Target, the arsenical resistance operon repressor ArsD from Moorella: MAKVKVEIYDYPSSGGGCGCGCGGGAAMTTAAIKKQVGELQQQLEEKFAGQAEAVYIDLRAVPRDQVPSELRALTNGPYPAPLVVVDGTPRYAGDIPCEEIIKEVGNILA

Starting binder, a nanobody numbered sequentially along its chain: QVQLQESGGGLVQPGGSLRLSCAASGTFSLGYLMGWYRQAPGKERELVASINNNGGTYYAESVEGRFTISRDNVKNTLYLQMNSLKPEDTAMYYCRDYSSGSWGQGTQVTVSS

The two are predicted to dock like this:
Amino acid sequence: MAKVKVEIYDYPSSGGGCGCGCGGGAAMTTAAIKKQVGELQQQLEEKFAGQAEAVYIDLRAVPRDQVPSELRALTNGPYPAPLVVVDGTPRYAGDIPCEEIIKEVGNILA
Amino acid sequence: QVQLQESGGGLVQPGGSLRLSCAASGTFSLGYLMGWYRQAPGKERELVASINNNGGTYYAESVEGRFTISRDNVKNTLYLQMNSLKPEDTAMYYCRDYSSGSWGQGTQVTVSS
């Protein structure tokens, strides 16, 4: 059985004014994202012992025109960094809610 | 580190087709963002196509319309369907899971008459 992955994608977020209909909320800084990923990984290891992991992915390392179009649209518009993907599904943006993520991972592994 | 194993390469004539596979081993599952790269002799490795789990794709201009990337999350396998192959497609092809940062051994595609 494959491990459950929590993937945290970091990318430039717009810091400018909000257009009509935008969700709002500030992006996390890269430093904060990396720190929270480390804390999440520690909690996942304590709770699930090798059955789950959290990983940090820097989308700035991928040329913008080479990011698949649907991911590019999400990260270029309504979703402030980071994008949190739980077991292959985007679930959160702009925050890394560790308690909620751990609960979801536990439900997947049950 | 989880290993990715590419297969499906071979020798084919111009205009032919091949389907590459990339299988994850052990407890590894494919990441949300996956890609195929290639490297011809004396050249840098280049991205050929990528795909996310939501069906979004990217193709390099040189292969668009001829290659199709796809994935099967039940089998944890990434595919590259290559049609209308040309000699310039000759290269070692590599699968990449962006969450792992590792490369496999690659599979050789050779297009020659």

The site on ArsD spans a strand surface (K5, E7, Y9, V85, P90) and a loop running through D65, Q66 and P68 into a helix bearing S69, E70 and L71. The nanobody's CDR1 and CDR3 lie mostly against the strands, while CDR2 follows the loop. All structures and outcomes here are computed, and none has been tested in an experiment. Each round is compared with the parent sequence, the best design up to that point.

## Round 1: G56K

With G56K in CDR2, computed binding goes down. The glycine only grazes target P68 and E70, and the lysine variant cannot be placed reliably. A positive charge near E70 looks attractive, but proximity to an acid is evidently not enough.

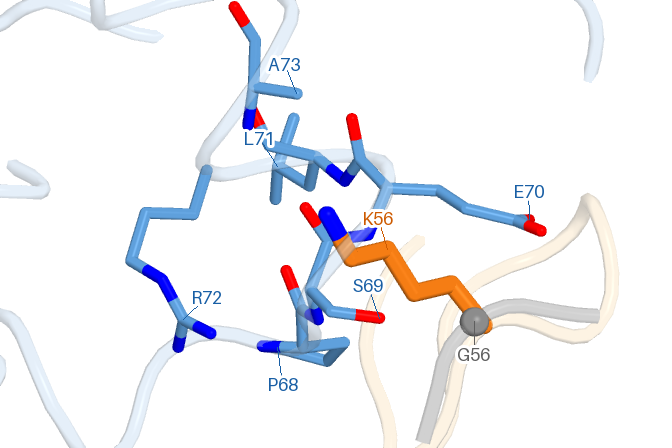
G56K overlaid on the parent pose near target P68, S69 and E70, with the old side chain gray, the new one orange and target residues blue. Here and below, any dashes link polar atoms that lie close in one sampled model; the text follows the consensus of the predictions, so the two can differ.

## Round 2: Y58R

The CDR2 swap Y58R is disfavored by the calculation. The tyrosine rests against target D65 and Q66. Arginine could in principle pair with D65, but no dependable complex emerges, so a long, charged side chain may fit this loop poorly.

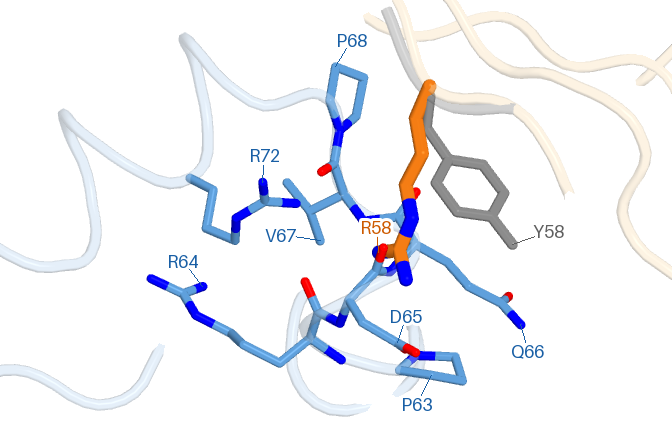
Y58R overlaid on the parent pose beside target D65, Q66 and P68.

## Round 3: L30Y

L30Y in CDR1 scores below the parent sequence. The leucine makes only marginal contact with target K5, and the tyrosine variant has no settled pose. So little contact does not explain the loss.

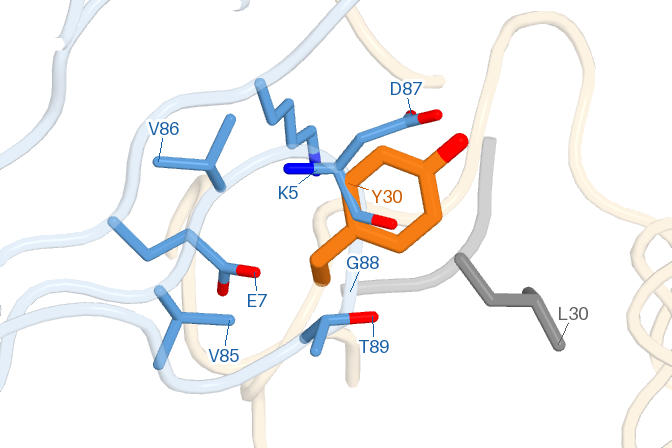
L30Y overlaid on the parent pose near target K5, E7 and V85.

## Round 4: Y98L

For Y98L in CDR3, the predicted effect is negative. The tyrosine lies against target V62, and with leucine the binding mode becomes uncertain. Leucine is hydrophobic too, but may lack the ring's reach.

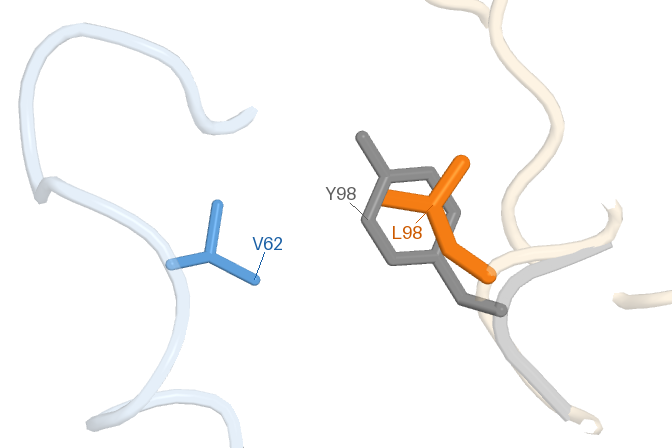
Y98L overlaid on the parent pose next to target V62.

## Round 5: F28W and N54D

Together, F28W in CDR1 and N54D in CDR2 lower computed binding. Both original residues are peripheral, F28 brushing target A2 and K5, and N54 brushing E70 and P90. The variant gives no trustworthy pose. Extra bulk at 28 or an acid near E70 could each be responsible.

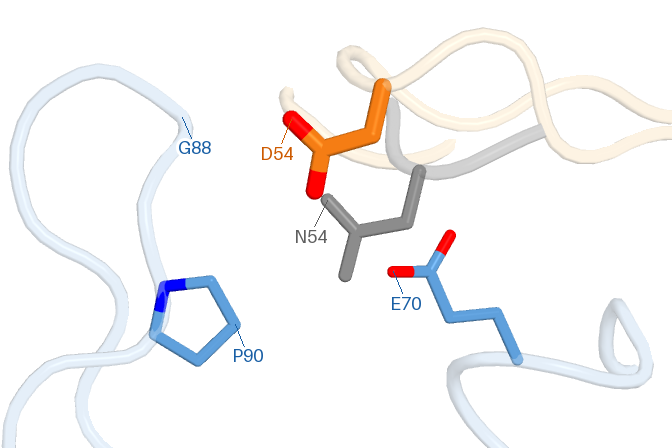
N54D with target E70, G88 and P90.

## Round 6: N52L and G56F

The CDR2 pair N52L and G56F scores far above the parent sequence. N52 hardly reaches target P68, E70 and L71, whereas leucine sits against all of them. F56 adds contact with E70, where glycine offered almost none. Binder Y58 also gains contact with P68, while binder S50 loses its hydrogen bond to the Q66 backbone.

Covering the nonpolar surface of P68 and L71 plausibly drives the gain, though neither swap is tested alone. Both are carried forward.

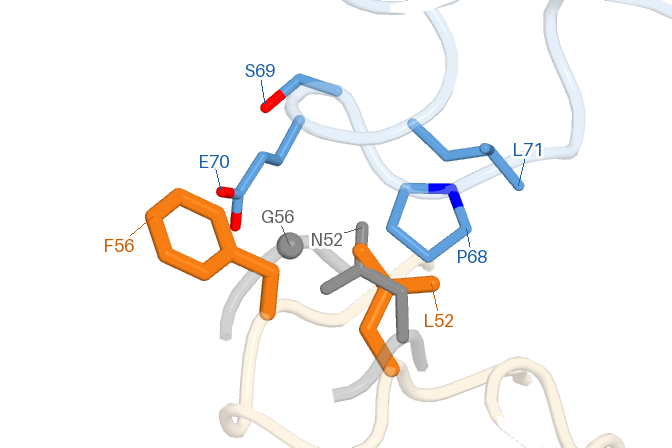
N52L and G56F with target P68, S69, E70 and L71.

## Round 7: Y58F and D97I

Computed binding drops sharply with Y58F in CDR2 and D97I in CDR3. In the parent sequence, Y58 lies along target D65, Q66 and P68, and D97 forms a salt bridge with target K5. The variant cannot be positioned with confidence. Isoleucine cannot pair with lysine, making D97I the likelier cause, but the lost tyrosine hydroxyl is not ruled out.

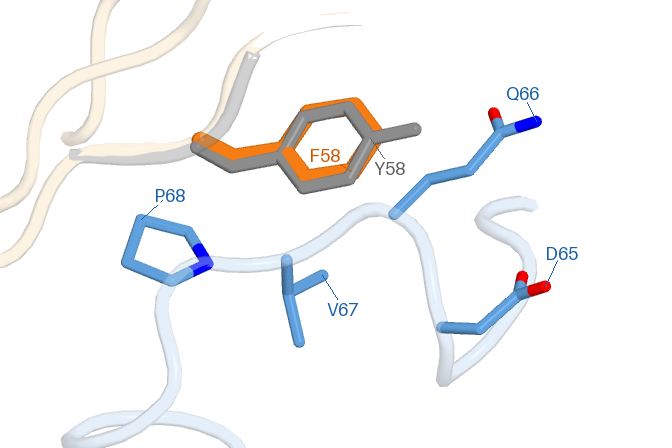
Y58F overlaid on the parent pose along target D65 to P68.

## Round 8: L52P and F56Q

L52P with F56Q is strongly disfavored by the calculation. The pair replaces the leucine covering target P68, E70 and L71 and the ring against E70, and no reliable pose remains. Proline may also distort CDR2, although the two effects cannot be separated.

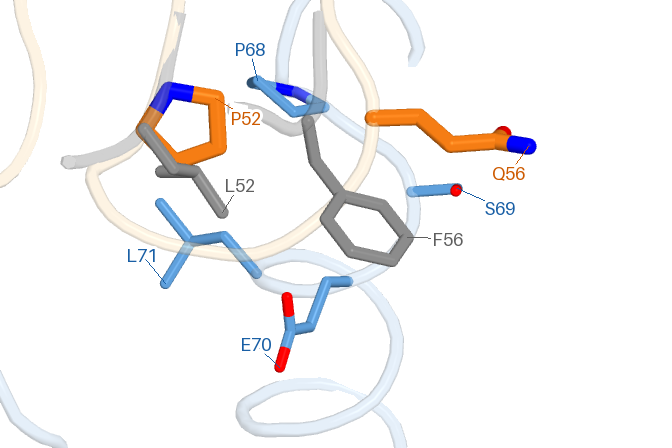
L52P and F56Q overlaid on the parent pose near target P68, E70 and L71.

## Round 9: S99P

S99P in CDR3 has a large negative predicted effect. The serine hydrogen-bonds to target K5 and sits against E7, while the proline variant has no well-defined placement. Proline lacks the hydroxyl and restricts the backbone, either of which could unsettle this polar contact.

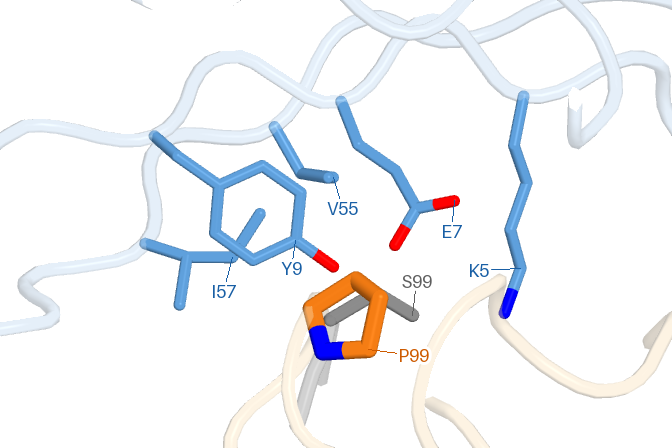
S99P overlaid on the parent pose near target K5, E7 and I57.

## Round 10: Y58S

Y58S leaves computed binding about level. Serine keeps the tyrosine's contacts with target Q66 and P68 and hydrogen-bonds to the D65 backbone. Binder L47 and S50 also gain hydrogen bonds to Q66. These polar contacts may offset the lost ring, which appears dispensable. The parent sequence keeps Y58.

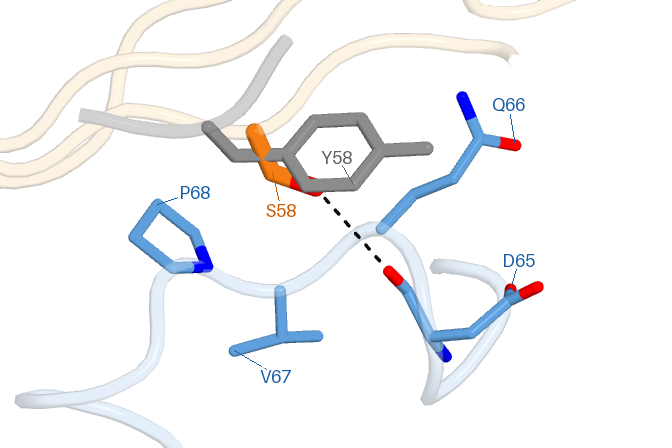
Y58S with target D65, Q66, V67 and P68.

## Round 11: Y32R and S99T

Combining Y32R in CDR1 with S99T in CDR3 scores far below the parent sequence. Y32 makes a backbone hydrogen bond to target E7 and nestles among Y9, L71, V85, G88 and P90, while S99 bonds to K5. The modelled complex becomes unreliable. Arginine seems ill suited to that largely nonpolar patch, but threonine's added methyl may contribute.

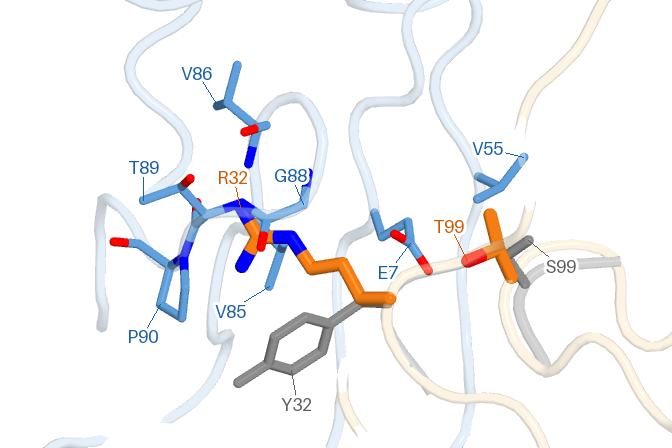
Y32R and S99T overlaid on the parent pose near target E7, V85 and P90.

## Round 12: F56D

With F56D, computed binding goes up. Phenylalanine simply leans on target E70. Aspartate contacts P68 and hydrogen-bonds to the S69 side chain and the backbone of S69 and E70.

These residues begin a helix, where exposed backbone NH groups welcome a short carboxylate. This capping probably outweighs repulsion from the nearby E70 side chain, and lysine in round 1 could not have supplied it. The gain also shows that the ring at 56 is unnecessary. D56 joins the parent sequence.

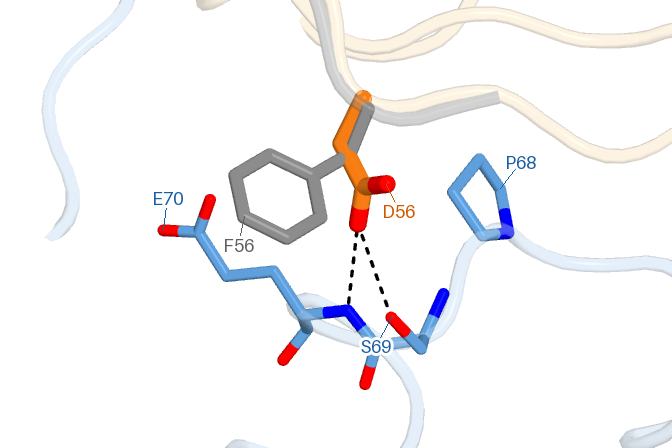
F56D with target P68, S69 and E70.

## Round 13: F28G and Y32L

The predicted effect of F28G and Y32L, both in CDR1, is strongly negative. F28 only skims target A2 and E53, whereas Y32 covers the patch around Y9, V85 and P90. No convincing pose is found for the variant. Leucine may underfill the patch, or glycine may loosen the loop.

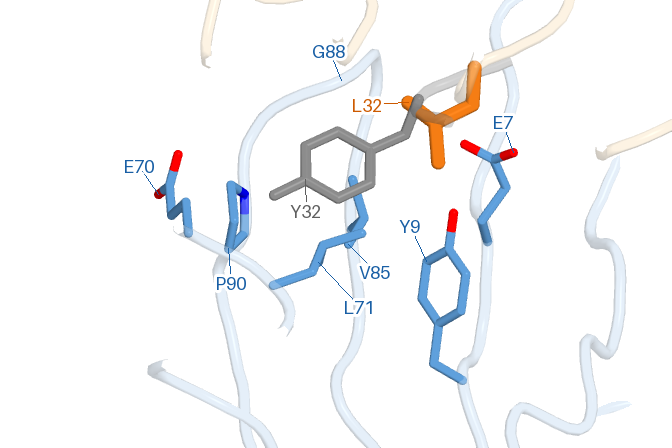
Y32L with target Y9, L71, V85 and P90.

## Round 14: S50G

S50G in CDR2 sends computed binding far down. Serine lightly touches target Q66, V67 and P68, and glycine retains only a faint contact with P68. Farther off, binder T27 and S29 lose hydrogen bonds to the K3 backbone, and Y98 leaves V62. Greater flexibility may shift the binder, but the local contacts do not explain so large a drop.

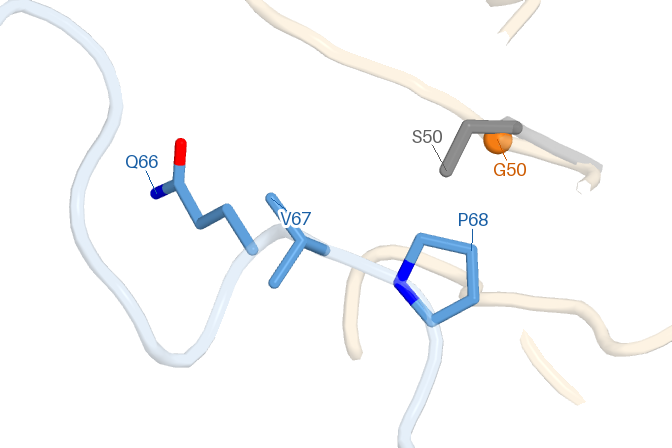
S50G with target Q66, V67 and P68.

## Round 15: S99K

The calculation heavily disfavors S99K. Serine bonds to target K5 and fits against E7 and I57, while the lysine variant has no dependable placement. Although lysine might pair with E7, it brings bulk and a like charge beside K5. Together with round 9, this suggests a need for a small hydrogen-bonding residue.

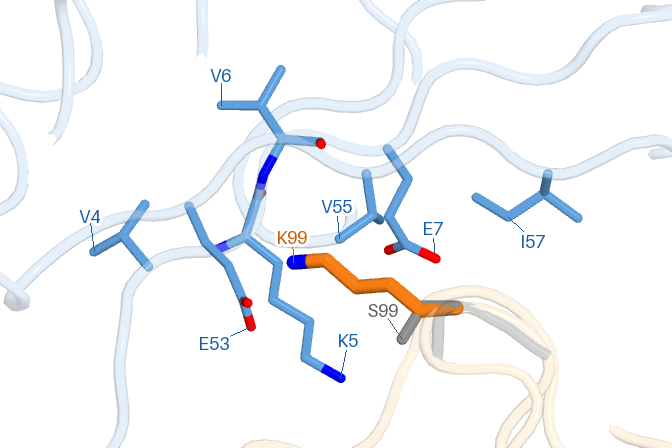
S99K overlaid on the parent pose near target K5, E7 and I57.

## Round 16: S50R

S50R scores above the parent sequence. Where serine scarcely meets the target loop, arginine hydrogen-bonds to the Q66 backbone and lies against P68. Its length and guanidinium group probably account for this fit, with no salt bridge involved.

Binder L47 loses contact with Q66, and T27 and S29 lose their bonds to K3. Those bonds therefore seem expendable, and are unlikely to explain round 14 by themselves. R50 is carried forward.

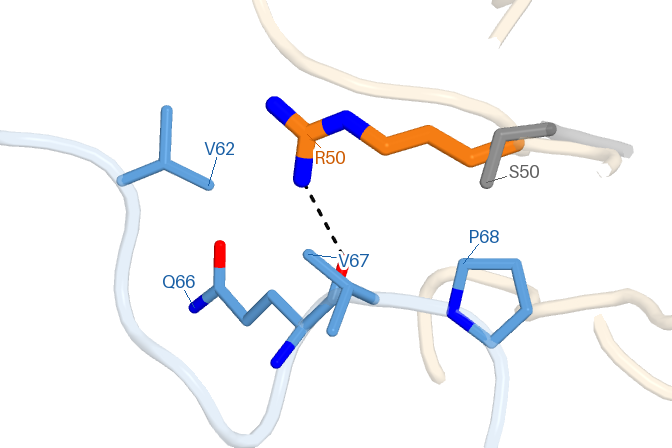
S50R with target V62, Q66, V67 and P68.

## Round 17: F28V and L33I

Computed binding falls steeply with the CDR1 swaps F28V and L33I. F28 has no consistent target contact, L33 rests on target L71, and the variant's pose is uncertain. Isoleucine's different branching could spoil that fit, or F28 may support the loop from within. Every swap at 28 comes with another, so its role stays unresolved.

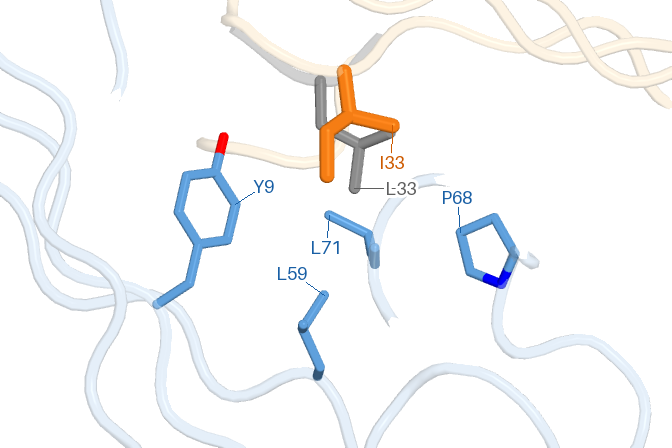
L33I with target Y9, L59, P68 and L71.

## Round 18: R50K

R50K is strongly disfavored by the calculation. Arginine bonds to the target Q66 backbone and covers P68, but with lysine the complex cannot be modelled reliably. The charge is unchanged, which points to arginine's reach and flat hydrogen-bonding group as the useful features.

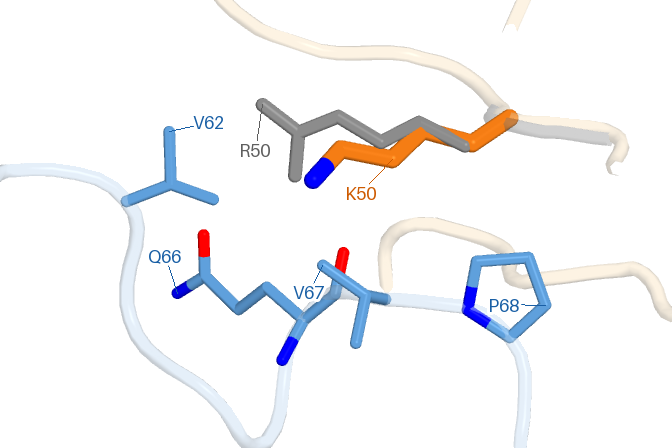
R50K overlaid on the parent pose near target Q66, V67 and P68.

## What the target wants

The best design comes from round 16. It carries S50R, N52L and G56D, scores far above the starting binder and has a confidently predicted interface.

Its sequence is: QVQLQESGGGLVQPGGSLRLSCAASGTFSLGYLMGWYRQAPGKERELVARILNNGDTYYAESVEGRFTISRDNVKNTLYLQMNSLKPEDTAMYYCRDYSSGSWGQGTQVTVSS

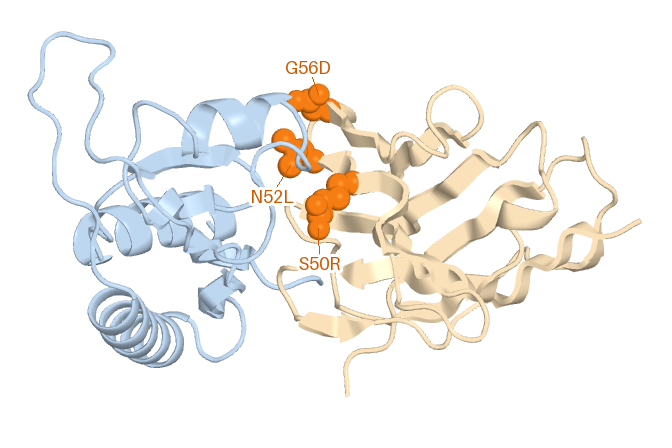
The whole final complex, with the target pale blue, the binder pale orange and side chains that differ from the start as orange spheres.

The predictions favor a CDR2 that closely follows the target from Q66 to L71. That means arginine at binder position 50 to reach the Q66 backbone, leucine at 52 to cover P68 and L71, and aspartate at 56 to cap the helix at S69 and E70. Position 58 accepts tyrosine or serine.

Elsewhere, they favor keeping binder Y32 on the Y9, V85 and P90 patch, L33 against L71, and D97 and S99 paired with target K5. Of these, only S99 is tested alone, so the case for the others rests on contacts and paired swaps.

The calculation disfavors glycine or lysine at 50, proline or lysine at 99, tyrosine at 30 and leucine at 98. It also disfavors lysine at 56 and arginine at 58, despite the target acids nearby. On this surface, shape and well-placed hydrogen bonds appear to guide predicted binding better than charge matching alone.